Antibody Fv variants against a Sphaerisporangium anti-sigma factor antagonist

Target sequence: MDLHLTVQADSTVLRVRGDVDISCSPELRERLLAALEPPRPRLDVDLSEVTFMDASGVAALMAARRRSLRLGGGVCLVSPSSSVRRVLEASGLGSRFPVRLVAAPEPAPPGAKARQASYGASG

Starting Fv: VH: QVQLVQSGAEVKKPGSSVKVSCKASGGTFNIYINHWVRQAPGQGLEYLGYIFSVADLTNYNEKFKGRVTITADKSTSTAYMELSSLRSEDTAVYYCARAEFSPNKGNSFYWGQGTMVTVSS VL: DVVMTQSPLSLPVTLGQPASISCRSSQSLLNYLGDSPLYWFQQRPGQSPRRLIYKASNRDSGVPDRFSGSGSGTDFTLKISRVEAEDVGVYYCMQQLGDIDTFGQGTKLEIK

Backbone model:
Amino acid sequence: MDLHLTVQADSTVLRVRGDVDISCSPELRERLLAALEPPRPRLDVDLSEVTFMDASGVAALMAARRRSLRLGGGVCLVSPSSSVRRVLEASGLGSRFPVRLVAAPEPAPPGAKARQASYGASG
Amino acid sequence: QVQLVQSGAEVKKPGSSVKVSCKASGGTFNIYINHWVRQAPGQGLEYLGYIFSVADLTNYNEKFKGRVTITADKSTSTAYMELSSLRSEDTAVYYCARAEFSPNKGNSFYWGQGTMVTVSS
Amino acid sequence: DVVMTQSPLSLPVTLGQPASISCRSSQSLLNYLGDSPLYWFQQRPGQSPRRLIYKASNRDSGVPDRFSGSGSGTDFTLKISRVEAEDVGVYYCMQQLGDIDTFGQGTKLEIK
């Protein structure tokens, strides 16, 4: 599991890549909660490159959702992969998250920049 | 079909605590969310909180200021709601509910039969 | 908290006629995947609630097709195309987007 945090003027984006299971979901939870540290109450979680997620990953997302809402923000899931959608549906928790589907921006030439703007487009 | 069976009615004095149980049968028990809702006599429904079975993740309505504790025992498929420092306005029917997804039948939502809790001095 | 407001609170209906119940949320329940975390419950006299509609418009298993839900954003409607005697009870809307779930006040449906 790889995590990449981007802080923007009016949102924070945590990109998650790879497999999310019980072996790494505590780290995911910690990083999600840290991304909400003040004054950042709103969090976007880019799940487009998640290859697998089990129920422990959903629990981490729910923990972040709870804290974000109590801070006056919210957690939005950005482009969740088919694996993430399956576990959200199986848990019955998918409707508790705002979801945005964005086309991945075309990658810049090698060595240019990280992908940063996927949530900034209003949808 | 999931069936939720709750513990029996209770009569309590102000300042005491009550713990209501909710046993589930007939469904999947590994991944679920159990809700707790109450209904005072002649009134509408009021949400108390939930427990998500994975990592025992809970959330409570802040109206109750930490008086509510929700737990689960996965080995018995039983959820619990405890309300402490009882007041006469806590007199209500307490319901558990569970949301489940069935691949064959879609999304389902089940309610227990309710547990009457009466708080009187 | 998200406040849910139902209208009307009392709904007398002639047997066999349509009924319509409105529910409005204090903030948008819009989800870009087309899902609105808005639910309708029926509570018959002396019974536990029963879910009728999930995600604003999807009928739960075993719910007659005379029940339909519609709406998005802040405005939602439950319709009964032809009211039957067994439909007597209180109907609640509920949202699951906010920090805690919240219910509307309830609409008591009665046969005239």
């Amino acid at each position: 599991m790889d995590l990449h945090l981007t802080v923007q003027a009016d949102s924070t984006v945590l990109r998650v890549r790879g497999d999310v299971d019980i072996s790494c979901s505590p780290e995911l939870r910690e990083r999600l909660l840290a991304a909400l540290e003040p004054p950042r109450p709103r969090l976007d979680v880019d799940l487009s490159e998640v290859t697998f997620m089990d129920a422990s990953g959903v629990a981490a997302l729910m923990a972040a959702r709870r804290r974000s809402l109590r801070l006056g923000g919210g957690v939005c899931l950005v482009s969740p992969s088919s694996s993430v959608r399956r576990v959200l549906e199986a848990s019955g928790l998918g409707s508790r998250f705002p979801v945005r589907l964005v086309a991945a921006p075309e990658p810049a030439p090698p060595g240019a920049k990280a992908r940063q703007a996927s949530y900034g487009a209003s949808g | 079909q999931v069936q939720l069976v709750q513990s029996g009615a209770e009569v309590k004095k102000p300042g005491s605590s009550v713990k209501v149980s909710c046993k589930a049968s007939g469904g999947t028990f590994n991944i679920y969310i159990n809700h707790w809702v109450r209904q005072a006599p002649g009134q509408g429904l009021e949400y108390l909180g939930y427990i998500f079975s994975v990592a025992d993740l809970t959330n409570y309505n802040e109206k109750f200021k930490g008086r509510v504790t929700i737990t689960a025992d996965k080995s018995t498929s039983t959820a619990y709601m405890e309300l402490s420092s009882l007041r006469s306005e806590d007199t209500a029917v307490y319901y558990c509910a569970r949301a489940e997804f069935s691949p064959n039948k879609g999304n389902s939502f089940y309610w227990g039969q309710g547990t009457m809790v009466t708080v009187s001095s | 908290d998200v406040v849910m407001t139902q209208s009307p609170l009392s709904l007398p209906v002639t047997l066999g006629q349509p009924a319509s119940i409105s529910c409005r949320s204090s903030q948008s329940l819009l989800n870009y995947l087309g899902d609105s975390p808005l639910y309708w419950f029926q509570q018959r006299p002396g019974q536990s609630p029963r879910r009728l509609i999930y995600k604003a418009s999807n009928r739960d298993s075993g719910v007659p097709d005379r029940f339909s839900g519609s709406g998005s954003g802040t405005d939602f409607t439950l319709k009964i195309s032809r009211v039957e005697a067994e439909d007597v009870g209180v109907y609640y809307c509920m949202q699951q987007l906010g920090d805690i779930d919240t219910f509307g006040q309830g609409t008591k449906l009665e046969i005239k």

The starting site covered two largely helical stretches of the target, A55 to R70 and E89 to R96, and the adjoining loop. The heavy chain lay against a nonpolar patch that included V58, M62 and L93, CDR-L1 reached V99 and L101, and CDR-L3 faced R65, R70 and R96.

Binder residues carry H: or L: for the heavy or light chain, target residues have no prefix, and numbering is sequential along each chain. All structures and outcomes here were computed, with verdicts resting on predicted interface scores instead of measured affinities. Each variant was compared with the parent sequence, the best design at that point.

1. Three changes, F to W at position H:52, T to W at H:58 and L to E at L:97, were together predicted to weaken binding greatly. In CDR-H2, H:F52 had rested against V58, A59 and L93, and the H:T58 backbone had hydrogen-bonded to R66. In CDR-L3, L:L97 had contacted P98 and R65. The variant could not be placed reliably. Added bulk or the new charge may have been responsible, but their effects were not separated.

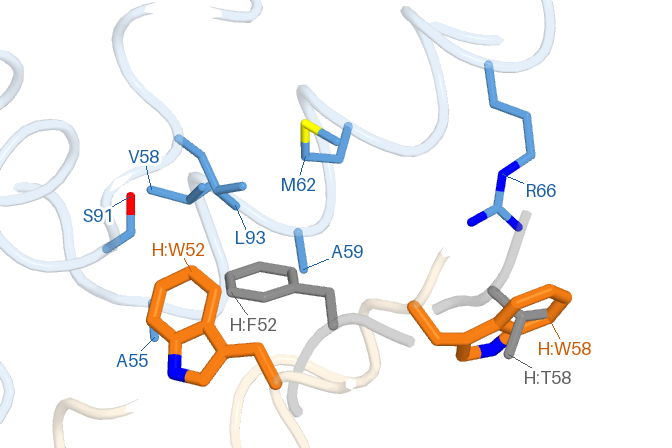
F to W at H:52 and T to W at H:58 near V58, R66 and L93, with old side chains gray, new ones orange and target residues blue. Here and below, any dashes link polar atoms that lie close in one sampled model; only those that persist from model to model count as bonds in the text.

2. Y to W at position L:32, in CDR-L1, was inferior by the score. The tyrosine had packed against V99, and the tryptophan variant had no dependable binding geometry. The larger ring was perhaps hard to accommodate with the rest of this sequence unchanged.

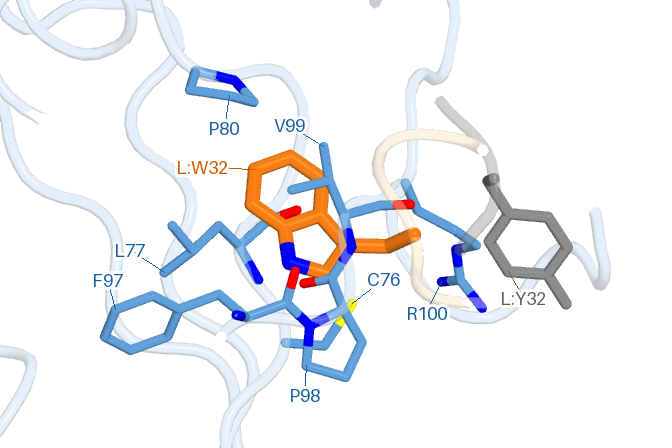
Y to W at L:32, overlaid on the parent's pose near L77, P80, F97 and V99.

3. The calculation disfavored D to P at position L:101, in CDR-L3. The aspartate had formed a salt bridge with R96. Proline removed that charge and restricted the backbone, either of which could explain why the variant's placement was uncertain.

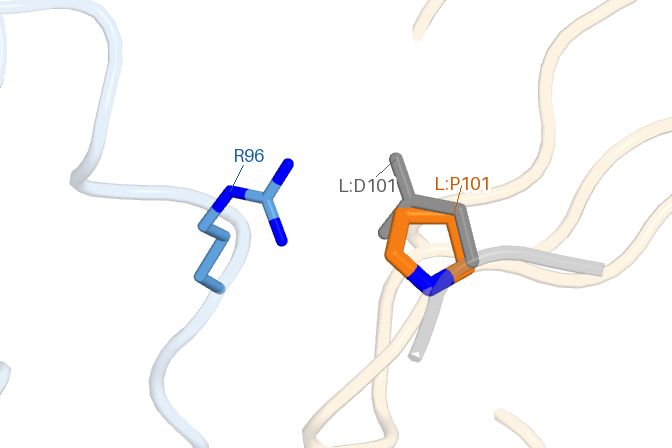
D to P at L:101, overlaid on the parent's pose beside R96.

4. P to K at position L:37, in CDR-L1, was predicted to be very harmful. The proline had sat against S95, and no reliable complex emerged with lysine. The rigid ring may have helped shape the loop. The starting Fv remained the parent sequence.

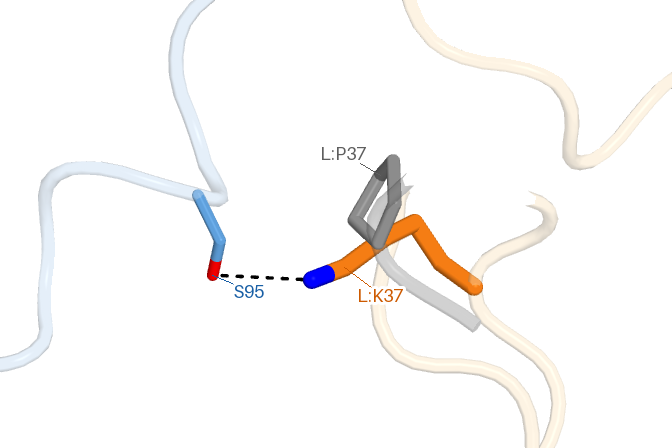
P to K at L:37, beside S95.

5. Y to N at position H:32, in CDR-H1, was predicted to strengthen binding and was carried forward. The tyrosine had made no consistent target contact, and asparagine only grazed S91. The Fv shifted, losing the packing of H:V54 against A59 and the hydrogen bond from the H:Y60 backbone to R70. These contacts did not explain the gain.

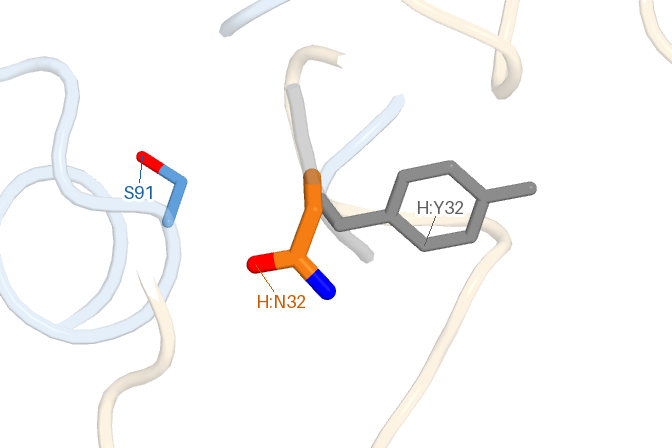
Y to N at H:32, beside S91.

6. D to G at position L:99, in CDR-L3, was far inferior by the score. The aspartate had lain against L69 and formed a salt bridge with R70. Glycine had no side chain for either role, and the binding mode became uncertain, suggesting that charge pairing mattered along this basic edge.

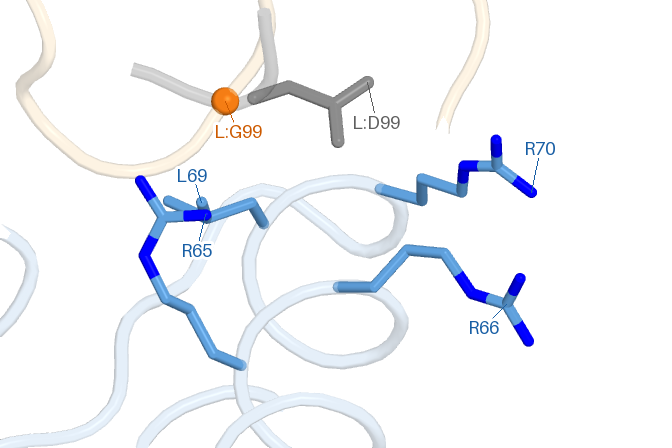
D to G at L:99, overlaid on the parent's pose near R65, R66, L69 and R70.

7. Changing L to W at position L:33 was predicted to diminish binding sharply. This CDR-L1 leucine had made nonpolar contact with V99 and L101. The variant gave no trustworthy pose, possibly because the broad indole could not fit where leucine had.

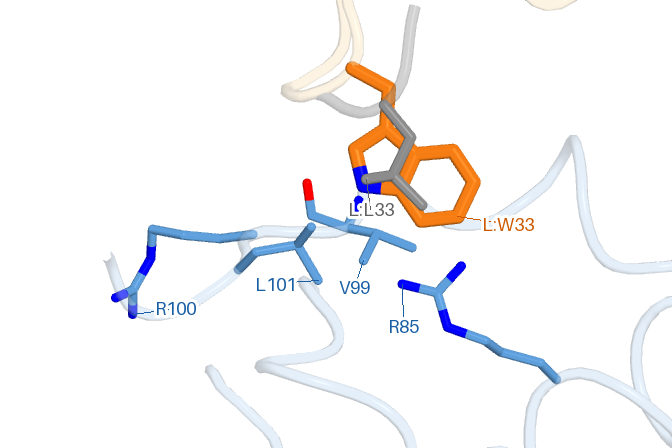
L to W at L:33, near R85, V99 and L101.

8. The calculation favored I to S at position H:31, in CDR-H1, and the change joined the parent sequence. Isoleucine had packed against A55, whereas serine only brushed A55 and S91. A small polar residue may have suited this spot better, although no substantial new contact accounted for the result.

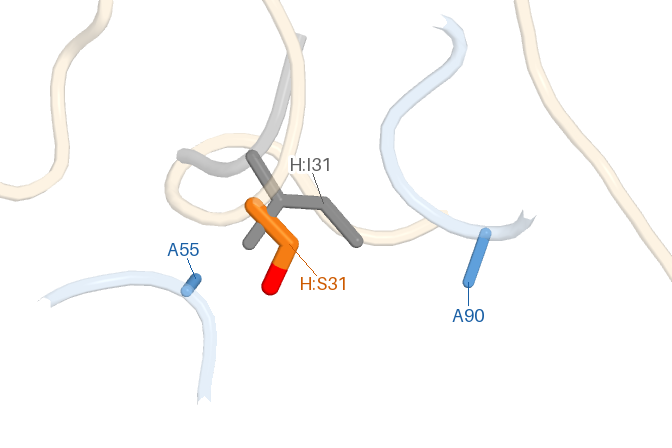
I to S at H:31, near A55 and A90.

9. A variant combining L to Y at position H:57, Y to W at L:32 and Q to S at L:96 was predicted to boost binding and became the parent sequence. In CDR-H2, H:Y57 kept leucine's contacts with M62 and A63, reached A59 and hydrogen-bonded to the M62 backbone. Where L:Y32 had touched V99 and L101, L:W32 nestled among L77, P80, R85, L88 and F97, hydrogen-bonding to the G94 backbone and pairing its own backbone with that of F97. In CDR-L3, L:S96 gave up a backbone hydrogen bond to R65 and most of the packing against R96. As the Fv shifted, H:S31 gained a hydrogen bond to the A90 backbone, H:Y50 met R96, H:F52 traded A59 and M62 for A55, and H:V54 left S56. Since L:W32 alone had been disfavored in variant 2, its effect probably depended on the surrounding sequence, and no single change could be credited.

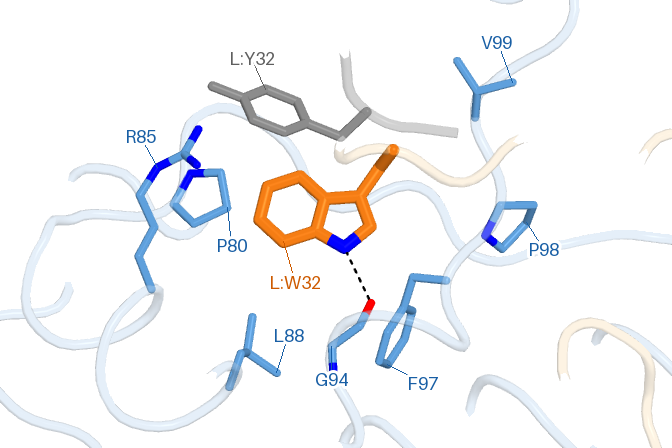
Y to W at L:32, near P80, R85, L88, G94 and F97.

10. V to I at position H:54, in CDR-H2, was strongly disfavored by the calculation. Valine had touched A55, while isoleucine met S56 instead. The H:S31 hydrogen bond to A90 disappeared, as did the packing of H:N59 against R66 and H:E62 against R70. Even one extra carbon seemed to disturb the fit.

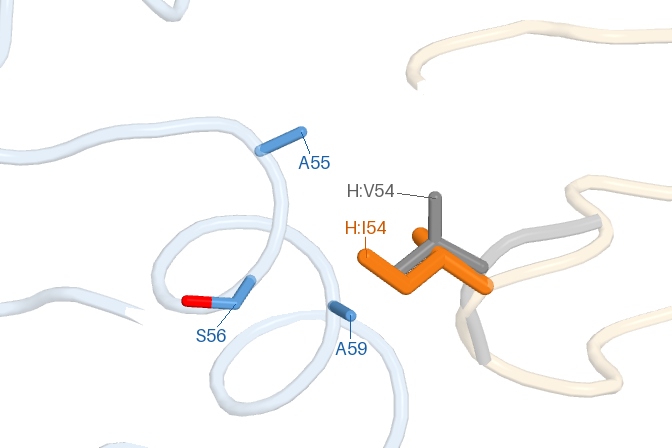
V to I at H:54 near A55, S56 and A59, with the parent overlaid on the variant's pose.

11. A to S at position H:55, also in CDR-H2, was predicted to weaken binding markedly. Alanine had rested on the target's A55, but serine merely skimmed A59. The Fv moved, gaining contacts with A59, R66 and A90 but losing the H:S31 hydrogen bond and the packing of H:Y50 against R96 and H:F52 against S91. A hydroxyl may have been unsuited to this nonpolar contact.

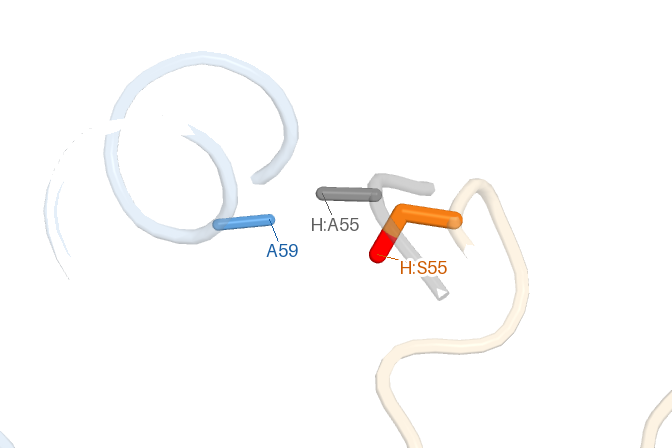
A to S at H:55 beside A59, with the parent overlaid on the variant's pose.

12. With L to I at position L:97, the variant was far inferior by the score. Leucine had packed against R96, F97 and P98 while its backbone hydrogen-bonded to R65. Isoleucine made only glancing contact with R65, S95 and R96. The shifted Fv gained some packing elsewhere but lost contacts made by H:S31, H:A55 and H:Y57. Branching nearer the backbone may have kept CDR-L3 from seating.

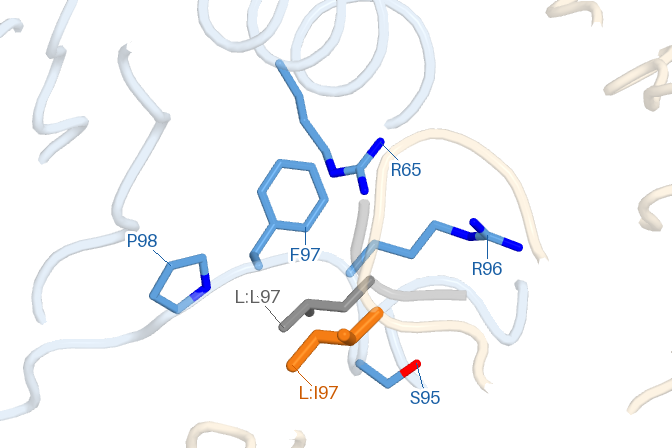
L to I at L:97, near R65, R96, F97 and P98.

13. The calculation heavily disfavored P to A at position L:37. Proline had only lightly touched S95 in this parent, yet the alanine variant could not be positioned with confidence. With both long lysine and small alanine disfavored, proline's contribution was probably to the shape of CDR-L1.

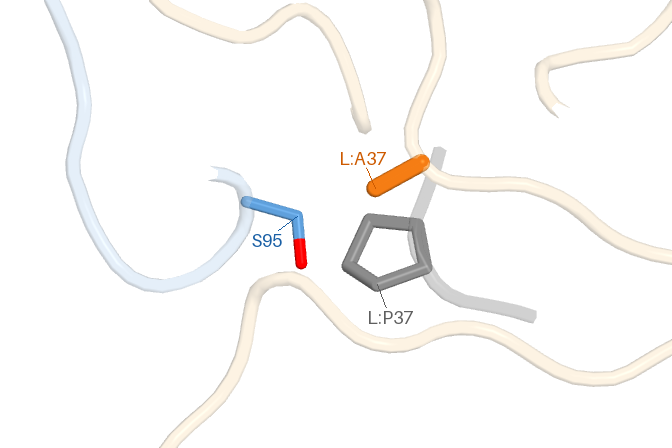
P to A at L:37, beside S95.

14. Together, I to V at position H:33, V to I at H:54 and A to S at H:55 were predicted to be very harmful. H:I33 had contacted L93, and the other two had contacted A55. No dependable complex emerged. Both CDR-H2 changes had been disfavored singly, so this variant said little about H:V33.

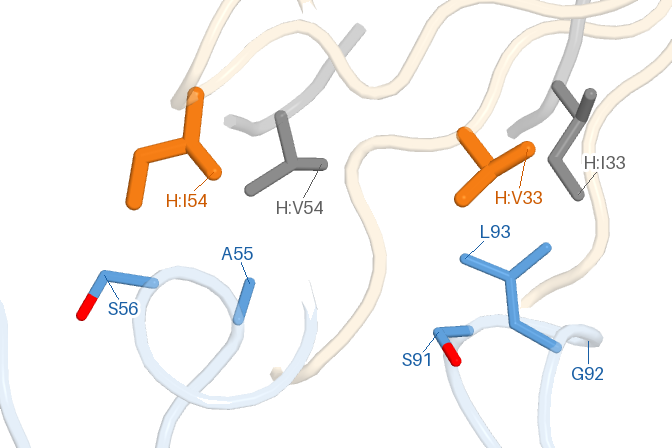
I to V at H:33 and V to I at H:54, near A55, S56, S91 and L93.

15. Alone, I to V at position H:33, in CDR-H1, was predicted to diminish binding greatly. Valine still lay against L93, but the H:S31 hydrogen bond to A90 and the packing of L:D99 against L69 were lost. Isoleucine's extra carbon may have helped position the Fv, though the local contacts did not explain so large a drop.

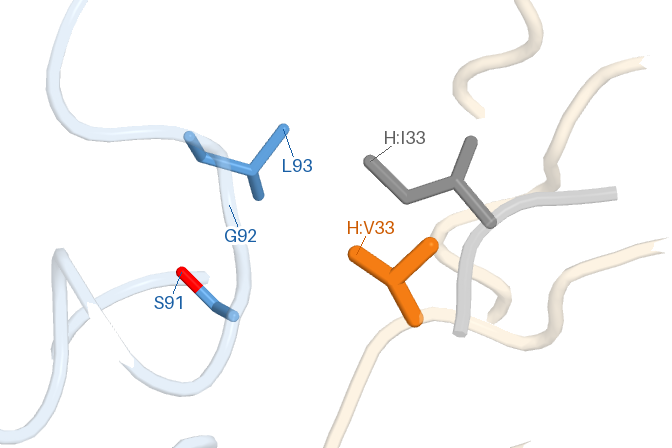
I to V at H:33, near S91, G92 and L93.

Variant 9 was the best overall, far superior to the start by the score and with a confidently modelled interface. It carried H:S31, H:N32, H:Y57, L:W32 and L:S96.

Final Fv: VH: QVQLVQSGAEVKKPGSSVKVSCKASGGTFNSNINHWVRQAPGQGLEYLGYIFSVADYTNYNEKFKGRVTITADKSTSTAYMELSSLRSEDTAVYYCARAEFSPNKGNSFYWGQGTMVTVSS VL: DVVMTQSPLSLPVTLGQPASISCRSSQSLLNWLGDSPLYWFQQRPGQSPRRLIYKASNRDSGVPDRFSGSGSGTDFTLKISRVEAEDVGVYYCMQSLGDIDTFGQGTKLEIK

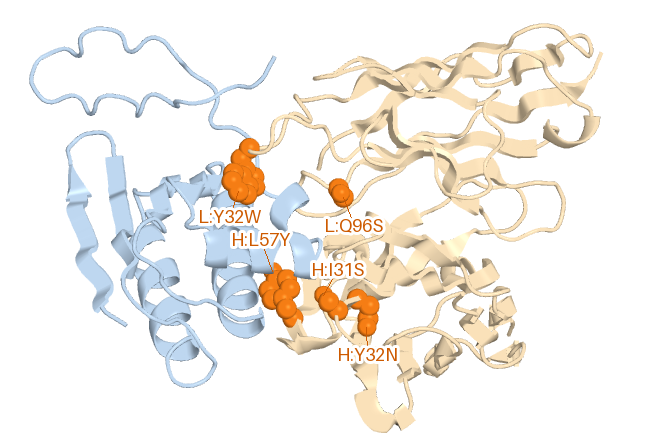
The whole final complex, with the target pale blue, the binder pale orange and side chains that differ from the start as orange spheres.

Against this target, the predictions favored closely sized nonpolar side chains over A55, V58 and L93, supplied by H:I33, H:F52, H:V54 and H:A55, with small polar residues nearby at H:31 and H:32. Along the basic edge they favored acids, L:D99 and H:E62 facing R70 and L:D101 facing R96, with leucine at L:97 against F97 and P98. Aromatics able to pack and hydrogen-bond, H:Y57 by M62 and L:W32 by L88 and F97, were favored as part of a combination with L:S96.

The predictions argued against removing either CDR-L3 aspartate, replacing L:P37 or putting tryptophan at L:33. Even conservative changes at H:33, H:54, H:55 and L:97 were strongly disfavored, suggesting that size and branching mattered there as well as nonpolar character.